Substitutions in a nanobody directed at a TrmB-domain protein

The starting design is a 121-residue nanobody that sits against a helical surface of its target, a transcription regulator TrmB N-terminal domain-containing protein from Lachnospiraceae. All structures and binding outcomes here are computer predictions, not measurements.

Target sequence: MEDKIKNQIDIINNKIKELNSLYHIAANRSGISDGEIGIWSVLLRPKEEYSQQDLSELLSLPKQTVNSIISGLTKKGFVYLKHVSGTRNRKVICLTEEGLKYGTNHVKWIFDAEESVLEQTDLK

Starting nanobody: DVQLQESGGGSVQAGGSLTLSCTASGLTGSPDLMGWYRQAPGKERELIATISRSGNPNYKDSVQGRFIITRDNTGDNTKSTVTLQMNRLKPEDTAVYYCNTLDFRKGEDTWGQGTRVTVSS

Computed backbone of the complex, before any changes:
Amino acid sequence: MEDKIKNQIDIINNKIKELNSLYHIAANRSGISDGEIGIWSVLLRPKEEYSQQDLSELLSLPKQTVNSIISGLTKKGFVYLKHVSGTRNRKVICLTEEGLKYGTNHVKWIFDAEESVLEQTDLK
Amino acid sequence: DVQLQESGGGSVQAGGSLTLSCTASGLTGSPDLMGWYRQAPGKERELIATISRSGNPNYKDSVQGRFIITRDNTGDNTKSTVTLQMNRLKPEDTAVYYCNTLDFRKGEDTWGQGTRVTVSS
Repeated sequence: MEDKIKNQIDIINNKIKELNSLYHIAANRSGISDGEIGIWSVLLRPKEEYSQQDLSELLSLPKQTVNSIISGLTKKGFVYLKHVSGTRNRKVICLTEEGLKYGTNHVKWIFDAEESVLEQTDLK
Repeated sequence: DVQLQESGGGSVQAGGSLTLSCTASGLTGSPDLMGWYRQAPGKERELIATISRSGNPNYKDSVQGRFIITRDNTGDNTKSTVTLQMNRLKPEDTAVYYCNTLDFRKGEDTWGQGTRVTVSS
């Protein structure tokens, strides 16, 4: 029992090292940070409409960090904020056509790579 | 050092087929991810397809169902070959196609020189 837990910890630590190498390559290739990668993972595969607060909670990122990233993406023309009908203060983040194109061409490979890292993970 | 050799580019009429091949050599282990990108004149390079070490493929929506990526890691771990079978080609598929490999254990991100594909209407 204890040896199984120690083996699982070793597997997880090795996968973390592989993911860190992936994120280093992503930074070298395009300057994209871990936080921005996380935000793109939600925006490229939306299950619902997300506010900045929703992203902060979902990704465990500080609200100031999410705000900074979303402001940068807005300035680049990749996202815009849409007011939610029937509310006064809720705004959700939407991809523009350029944002979808950028994410598909420059970020999606990172998610394909993450899948490759995790394909053989067995955490029983 | 990892080296990539692409082949199979050329000219074809719309509706035709081509198969691109890329051999990665000088490997010290099977790459985590191999893929194909393309760049049309005046446009940015775009991701077309990837394939994991386990053979799990992912495709850009506009090529889904027309393009097939496959990967062969047979032999020793010093070579890997990835292919892109392109069917029902359209003039908008005209581009230079680039092979890419990623190896996370070594932090390697390697690109080929590209192979030109021209599709005539």

Numbering is sequential along each chain, not by an antibody scheme, and residues belong to the nanobody unless marked as the target's. In CDR1, L33 rests against target D112 and A113. CDR2 hydrogen-bonds to target D112, E119 and Q120. In CDR3, L102 lies against target I25 and W109, F104 meets target E18, L22, A113 and V117, and D109 forms a salt bridge with target R29. Framework residues Y37 and W111 also reach that arginine. This design is the first running best, and each trial modifies the running best and is compared with it.

1. L33V brings a large predicted loss. Leucine touches target D112 and A113, whereas the valine variant has no reliable placement on the target. Valine is also hydrophobic but is shorter, so lost reach is a plausible cause. L33 stays.

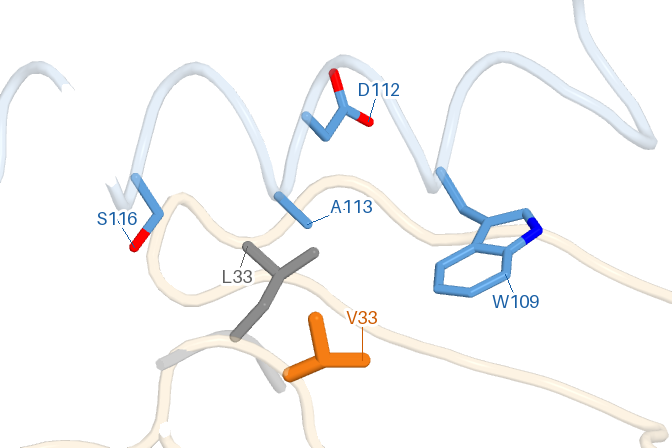
L33V beside target W109, D112, A113 and S116, with the old side chain gray, the new one orange and target residues blue. Each close-up shows one of several predicted models, with close polar atoms joined by dashes; the text follows the consensus of the predictions, so the two can differ.

2. N100E/F104Q scores far below the running best and is dropped. N100 donates or accepts a hydrogen bond at target R29, and F104 covers a largely nonpolar patch, but the variant cannot be placed with confidence. Replacing the ring with a polar amide may be costly, although this trial cannot separate the two substitutions.

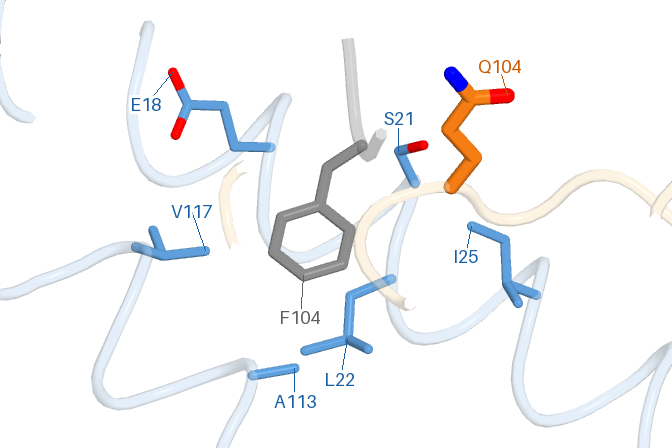
F104Q laid onto the earlier pose, with target E18, S21, L22, I25, A113 and V117.

3. S54R/D109E leaves computed binding about unchanged. R54 trades serine's hydrogen bonds to target E119 and Q120 for packing on both and a bond to the backbone of the former. E109 preserves the salt bridge to target R29, though N100 loses its bond there. The exchanges appear to balance, and neither substitution is kept.

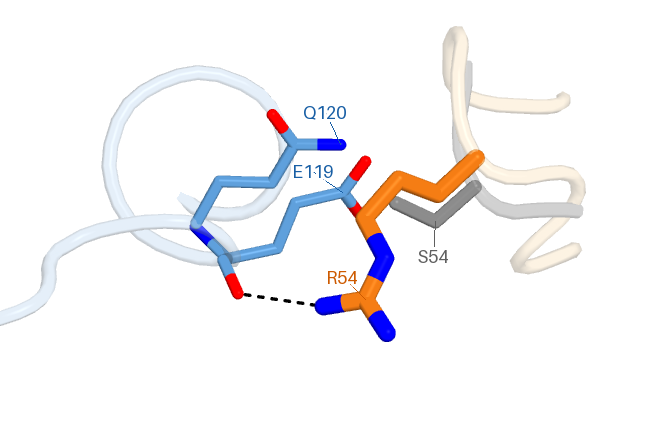
S54R beside target E119 and Q120.

4. S52T is expected to help. Threonine retains serine's hydrogen bond to target E119 and extends its packing from target S116 to target E115 and E119. Neighbouring R53 gains a backbone hydrogen bond to target S116. The added methyl group probably fills space while leaving the hydroxyl available, and the variant becomes the running best.

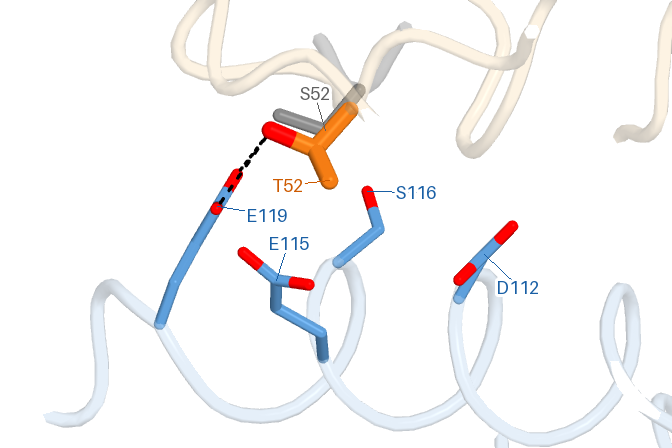
S52T among target D112, E115, S116 and E119.

5. With P31S/L33F, computed binding goes up. Proline makes no lasting contact, but S31 hydrogen-bonds to target E18, and F33 adds target S116 to leucine's packing partners. Target E18 also gains a salt bridge from R105 and is no longer close to the like charge of D32. Fuller packing and better charge pairing may both contribute, and both substitutions are carried forward.

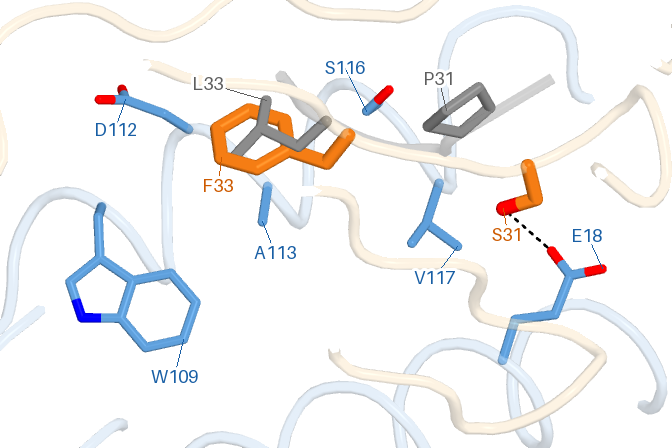
P31S/L33F with target E18, W109, D112, A113, S116 and V117.

6. S31K/R105N is expected to hurt greatly. K31 replaces serine's hydrogen bond to target E18 with a salt bridge, while N105 gives up arginine's bridge and makes no steady contact. R53 also loses its backbone bond to target S116. A positive charge at 31 apparently cannot stand in for the earlier arrangement, so S31 and R105 remain.

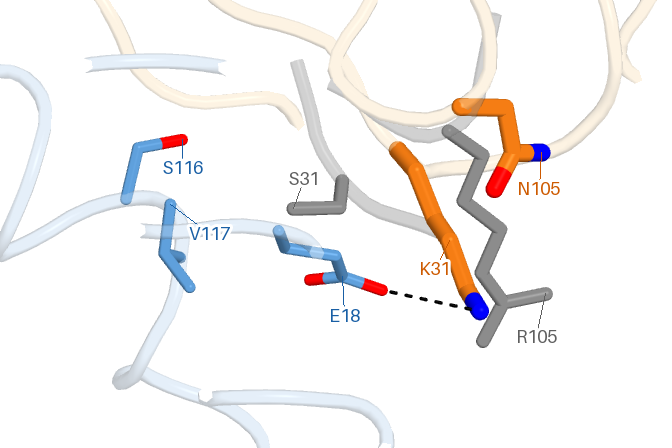
S31K/R105N near target E18, S116 and V117.

7. F104E sends computed binding sharply down. The ring lies against target E18, L22 and V117, and with glutamate no dependable pose emerges. A carboxylate probably suits neither the nonpolar side chains nor the neighbouring acid. Because the substitution is made alone, the loss belongs to position 104, and phenylalanine stays.

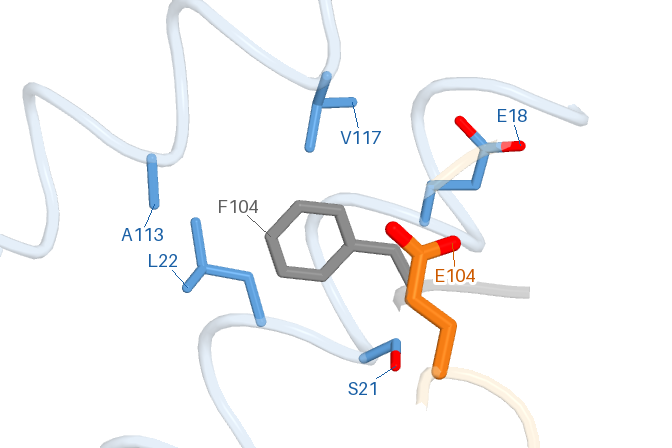
F104E laid onto the earlier pose, with target E18, S21, L22, A113 and V117.

8. T52N scores below the running best. Asparagine still hydrogen-bonds to target E119 but loses threonine's packing on target E115, S116 and E119. R53 and S54 lose hydrogen bonds too, although E44 and N56 gain others. Together with trial 4, this suggests that shape matters here as well as polarity, and T52 is retained.

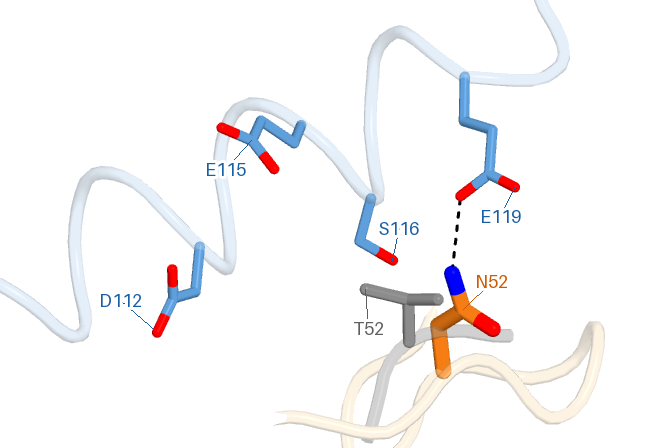
T52N among target D112, E115, S116 and E119.

9. N100D/F104H gives a large predicted loss and is set aside. In principle, aspartate could turn the hydrogen bond to target R29 into a salt bridge, and histidine keeps a ring, albeit a smaller and more polar one. The variant's placement is too uncertain to show either contact or to divide the blame.

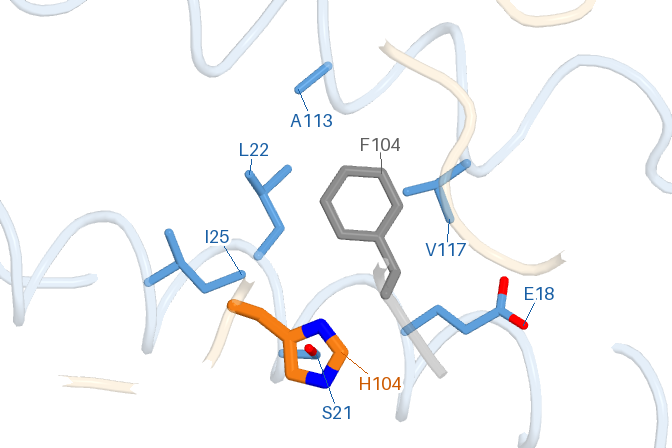
F104H laid onto the earlier pose, with target E18, S21, L22, I25, A113 and V117.

10. R53S/N56R/L102I gives a predicted gain. S53 adds a hydrogen bond to target S116 alongside the backbone one, and R56 turns a hydrogen bond with target E115 into a salt bridge. I102 meets target I25 and W109 as leucine does. Elsewhere, F104 regains target A113, and S31 switches from target E18 to target K15. The new CDR2 contacts suit this polar, acidic stretch, but no substitution can be credited alone. All three enter the running best.

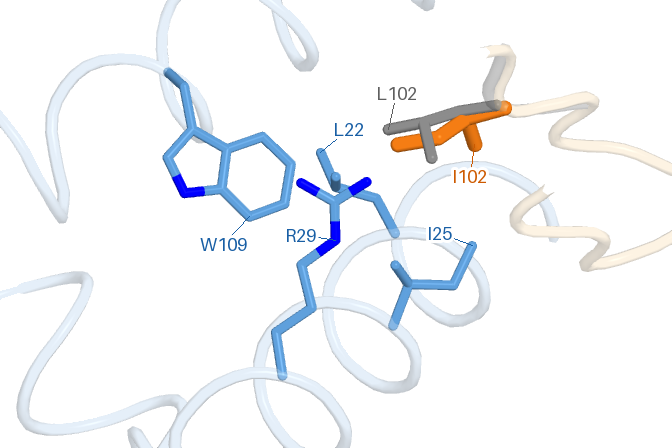
L102I beside target L22, I25, R29 and W109.

11. With F104Y, computed binding goes down. Tyrosine keeps most of the ring's contacts, but hydrogen-bonds to the backbone of target A113 instead of packing on that residue. S53 loses its bonds to target S116. Accommodating the hydroxyl may shift the interface at a greater cost than the new bond repays, and F104 stays.

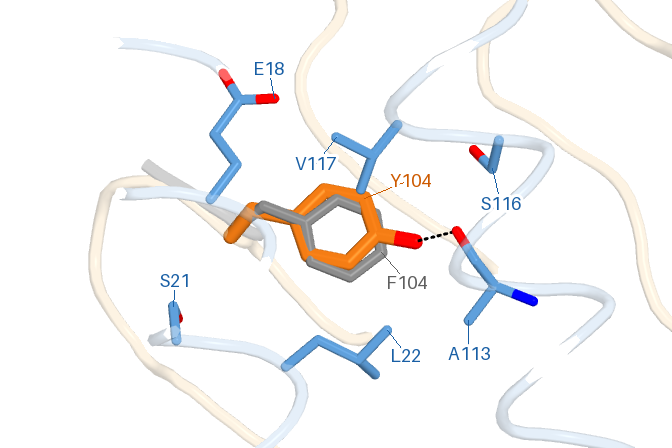
F104Y with target E18, S21, L22, A113, S116 and V117.

12. F33I is expected to hurt and is not kept. Isoleucine touches target D112, A113 and S116 just as phenylalanine does, and hydrogen bonds even appear elsewhere, so the contacts do not explain the loss. A broad, flat ring may simply cover this surface more fully.

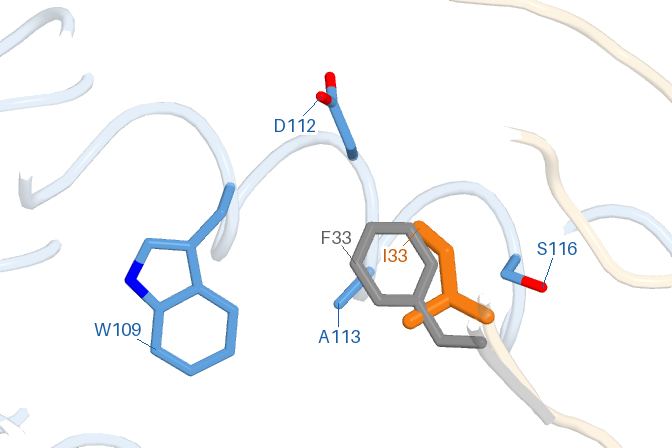
F33I beside target W109, D112, A113 and S116.

13. D103Q/G107L/D109Q scores far below the running best. Position 103 only grazes target S21 in either form, while L107 packs on target S21 and H24 where glycine makes scant contact. Q109 reduces the salt bridge with target R29 to a hydrogen bond and leaves target I25, and W111 no longer rests on the arginine. Lost charge is one possible cause and lost glycine flexibility another. None of the three is kept.

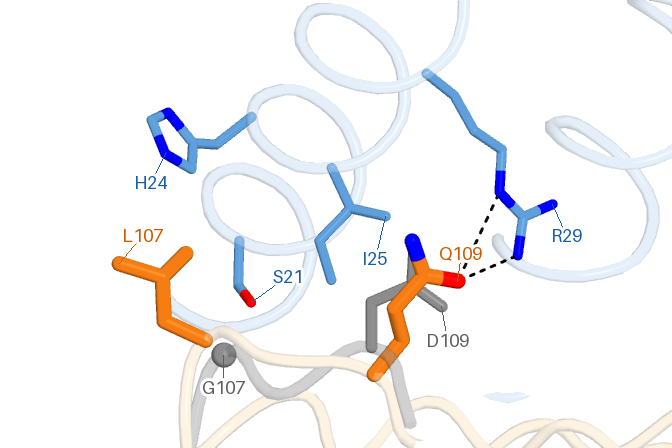
G107L/D109Q with target S21, H24, I25 and R29.

14. F104N produces a steep predicted loss and is discarded. Phenylalanine spans target E18, L22, A113 and V117, whereas the asparagine variant finds no convincing pose. A small polar side chain probably cannot cover this patch, in keeping with the losses that accompany the other more polar replacements.

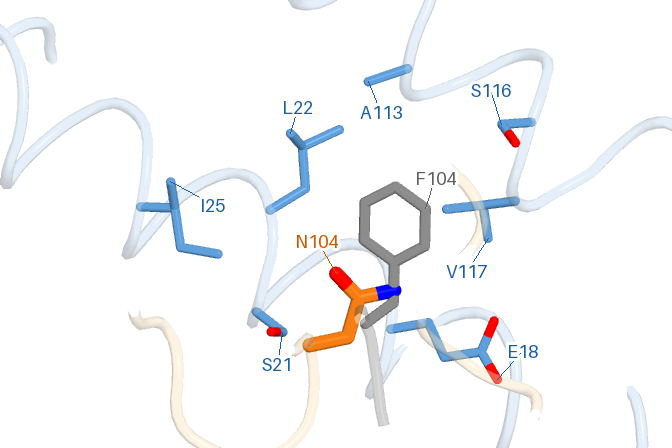
F104N laid onto the earlier pose, with target E18, S21, L22, I25, A113, S116 and V117.

15. With F33T, computed binding falls a long way. The ring's packing on target D112, A113 and S116 shrinks to a glancing touch on the alanine. D32 and T52 lose hydrogen bonds, and S31 moves to target V117 and Q120. The loops seem to resettle around the missing bulk, and F33 remains.

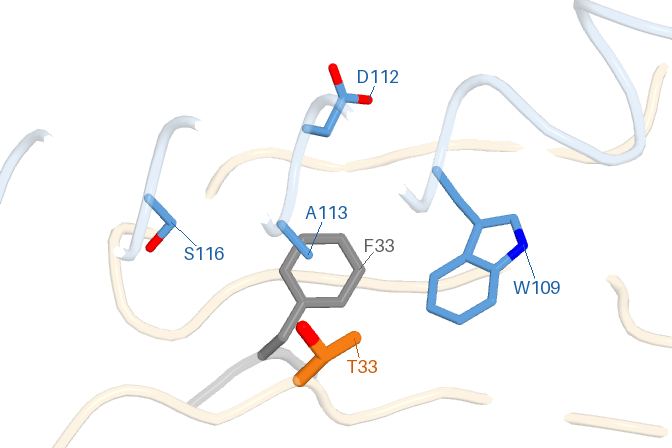
F33T beside target W109, D112, A113 and S116.

16. F33N/S54T is expected to hurt severely. N33 packs only on target A113, and T54 keeps a hydrogen bond to target E119 but loses serine's backbone bond and packing there. D32 and S53 lose backbone bonds to target S116. Trial 15 makes removal of the ring a likely cause, though S54T may contribute. Neither is carried forward.

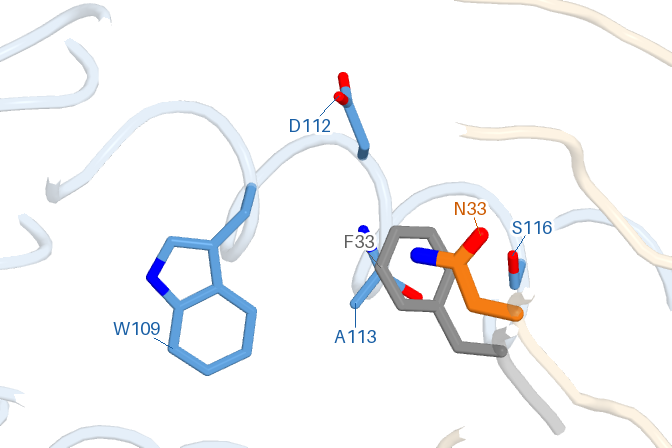
F33N beside target W109, D112, A113 and S116.

17. T50Y/R105K scores far below the running best and is dropped. Threonine scarcely reaches target D112, while Y50 hydrogen-bonds to it and packs on it and target W109. However, F33 loses contact with target D112 and S116, and K105 touches target E18 without arginine's salt bridge. Crowding of F33, the missing bridge or both may outweigh the new contacts.

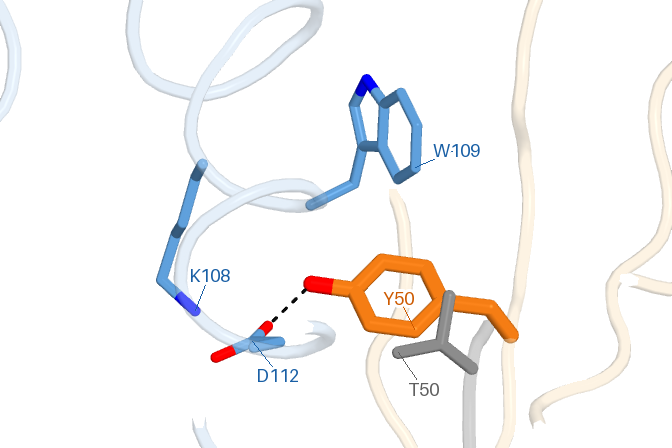
T50Y near target K108, W109 and D112.

The best design overall comes from trial 10. It carries P31S/L33F/S52T/R53S/N56R/L102I, its interface is confidently modelled, and its predicted binding is far above that of the start.

Final nanobody: DVQLQESGGGSVQAGGSLTLSCTASGLTGSSDFMGWYRQAPGKERELIATITSSGRPNYKDSVQGRFIITRDNTGDNTKSTVTLQMNRLKPEDTAVYYCNTIDFRKGEDTWGQGTRVTVSS

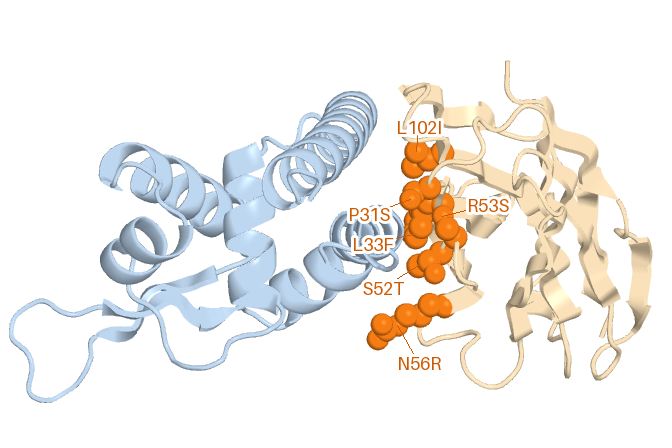
The whole final complex, with the target pale blue, the nanobody pale orange and side chains that differ from the start as orange spheres.

Against this target, the predictions favor phenylalanine at two positions. F104 covers target L22, A113 and V117, where even tyrosine does less well. F33 lies across target D112, A113 and S116, where isoleucine brings a predicted loss and threonine a large one. An aliphatic side chain at 102 meets target I25 and W109.

Around this core, the favored design has compact hydroxyl-bearing residues at 52 to 54 facing target S116 and E119, with the clearest evidence for threonine at 52. It also pairs opposite charges: R56 with target E115, R105 with target E18, and an acid at 109 with target R29, although these positions are varied only in combination. The predictions argue against small or polar residues at 33 and 104 and, less conclusively, against a bulky residue at 50 or substitutions that break the existing salt bridges.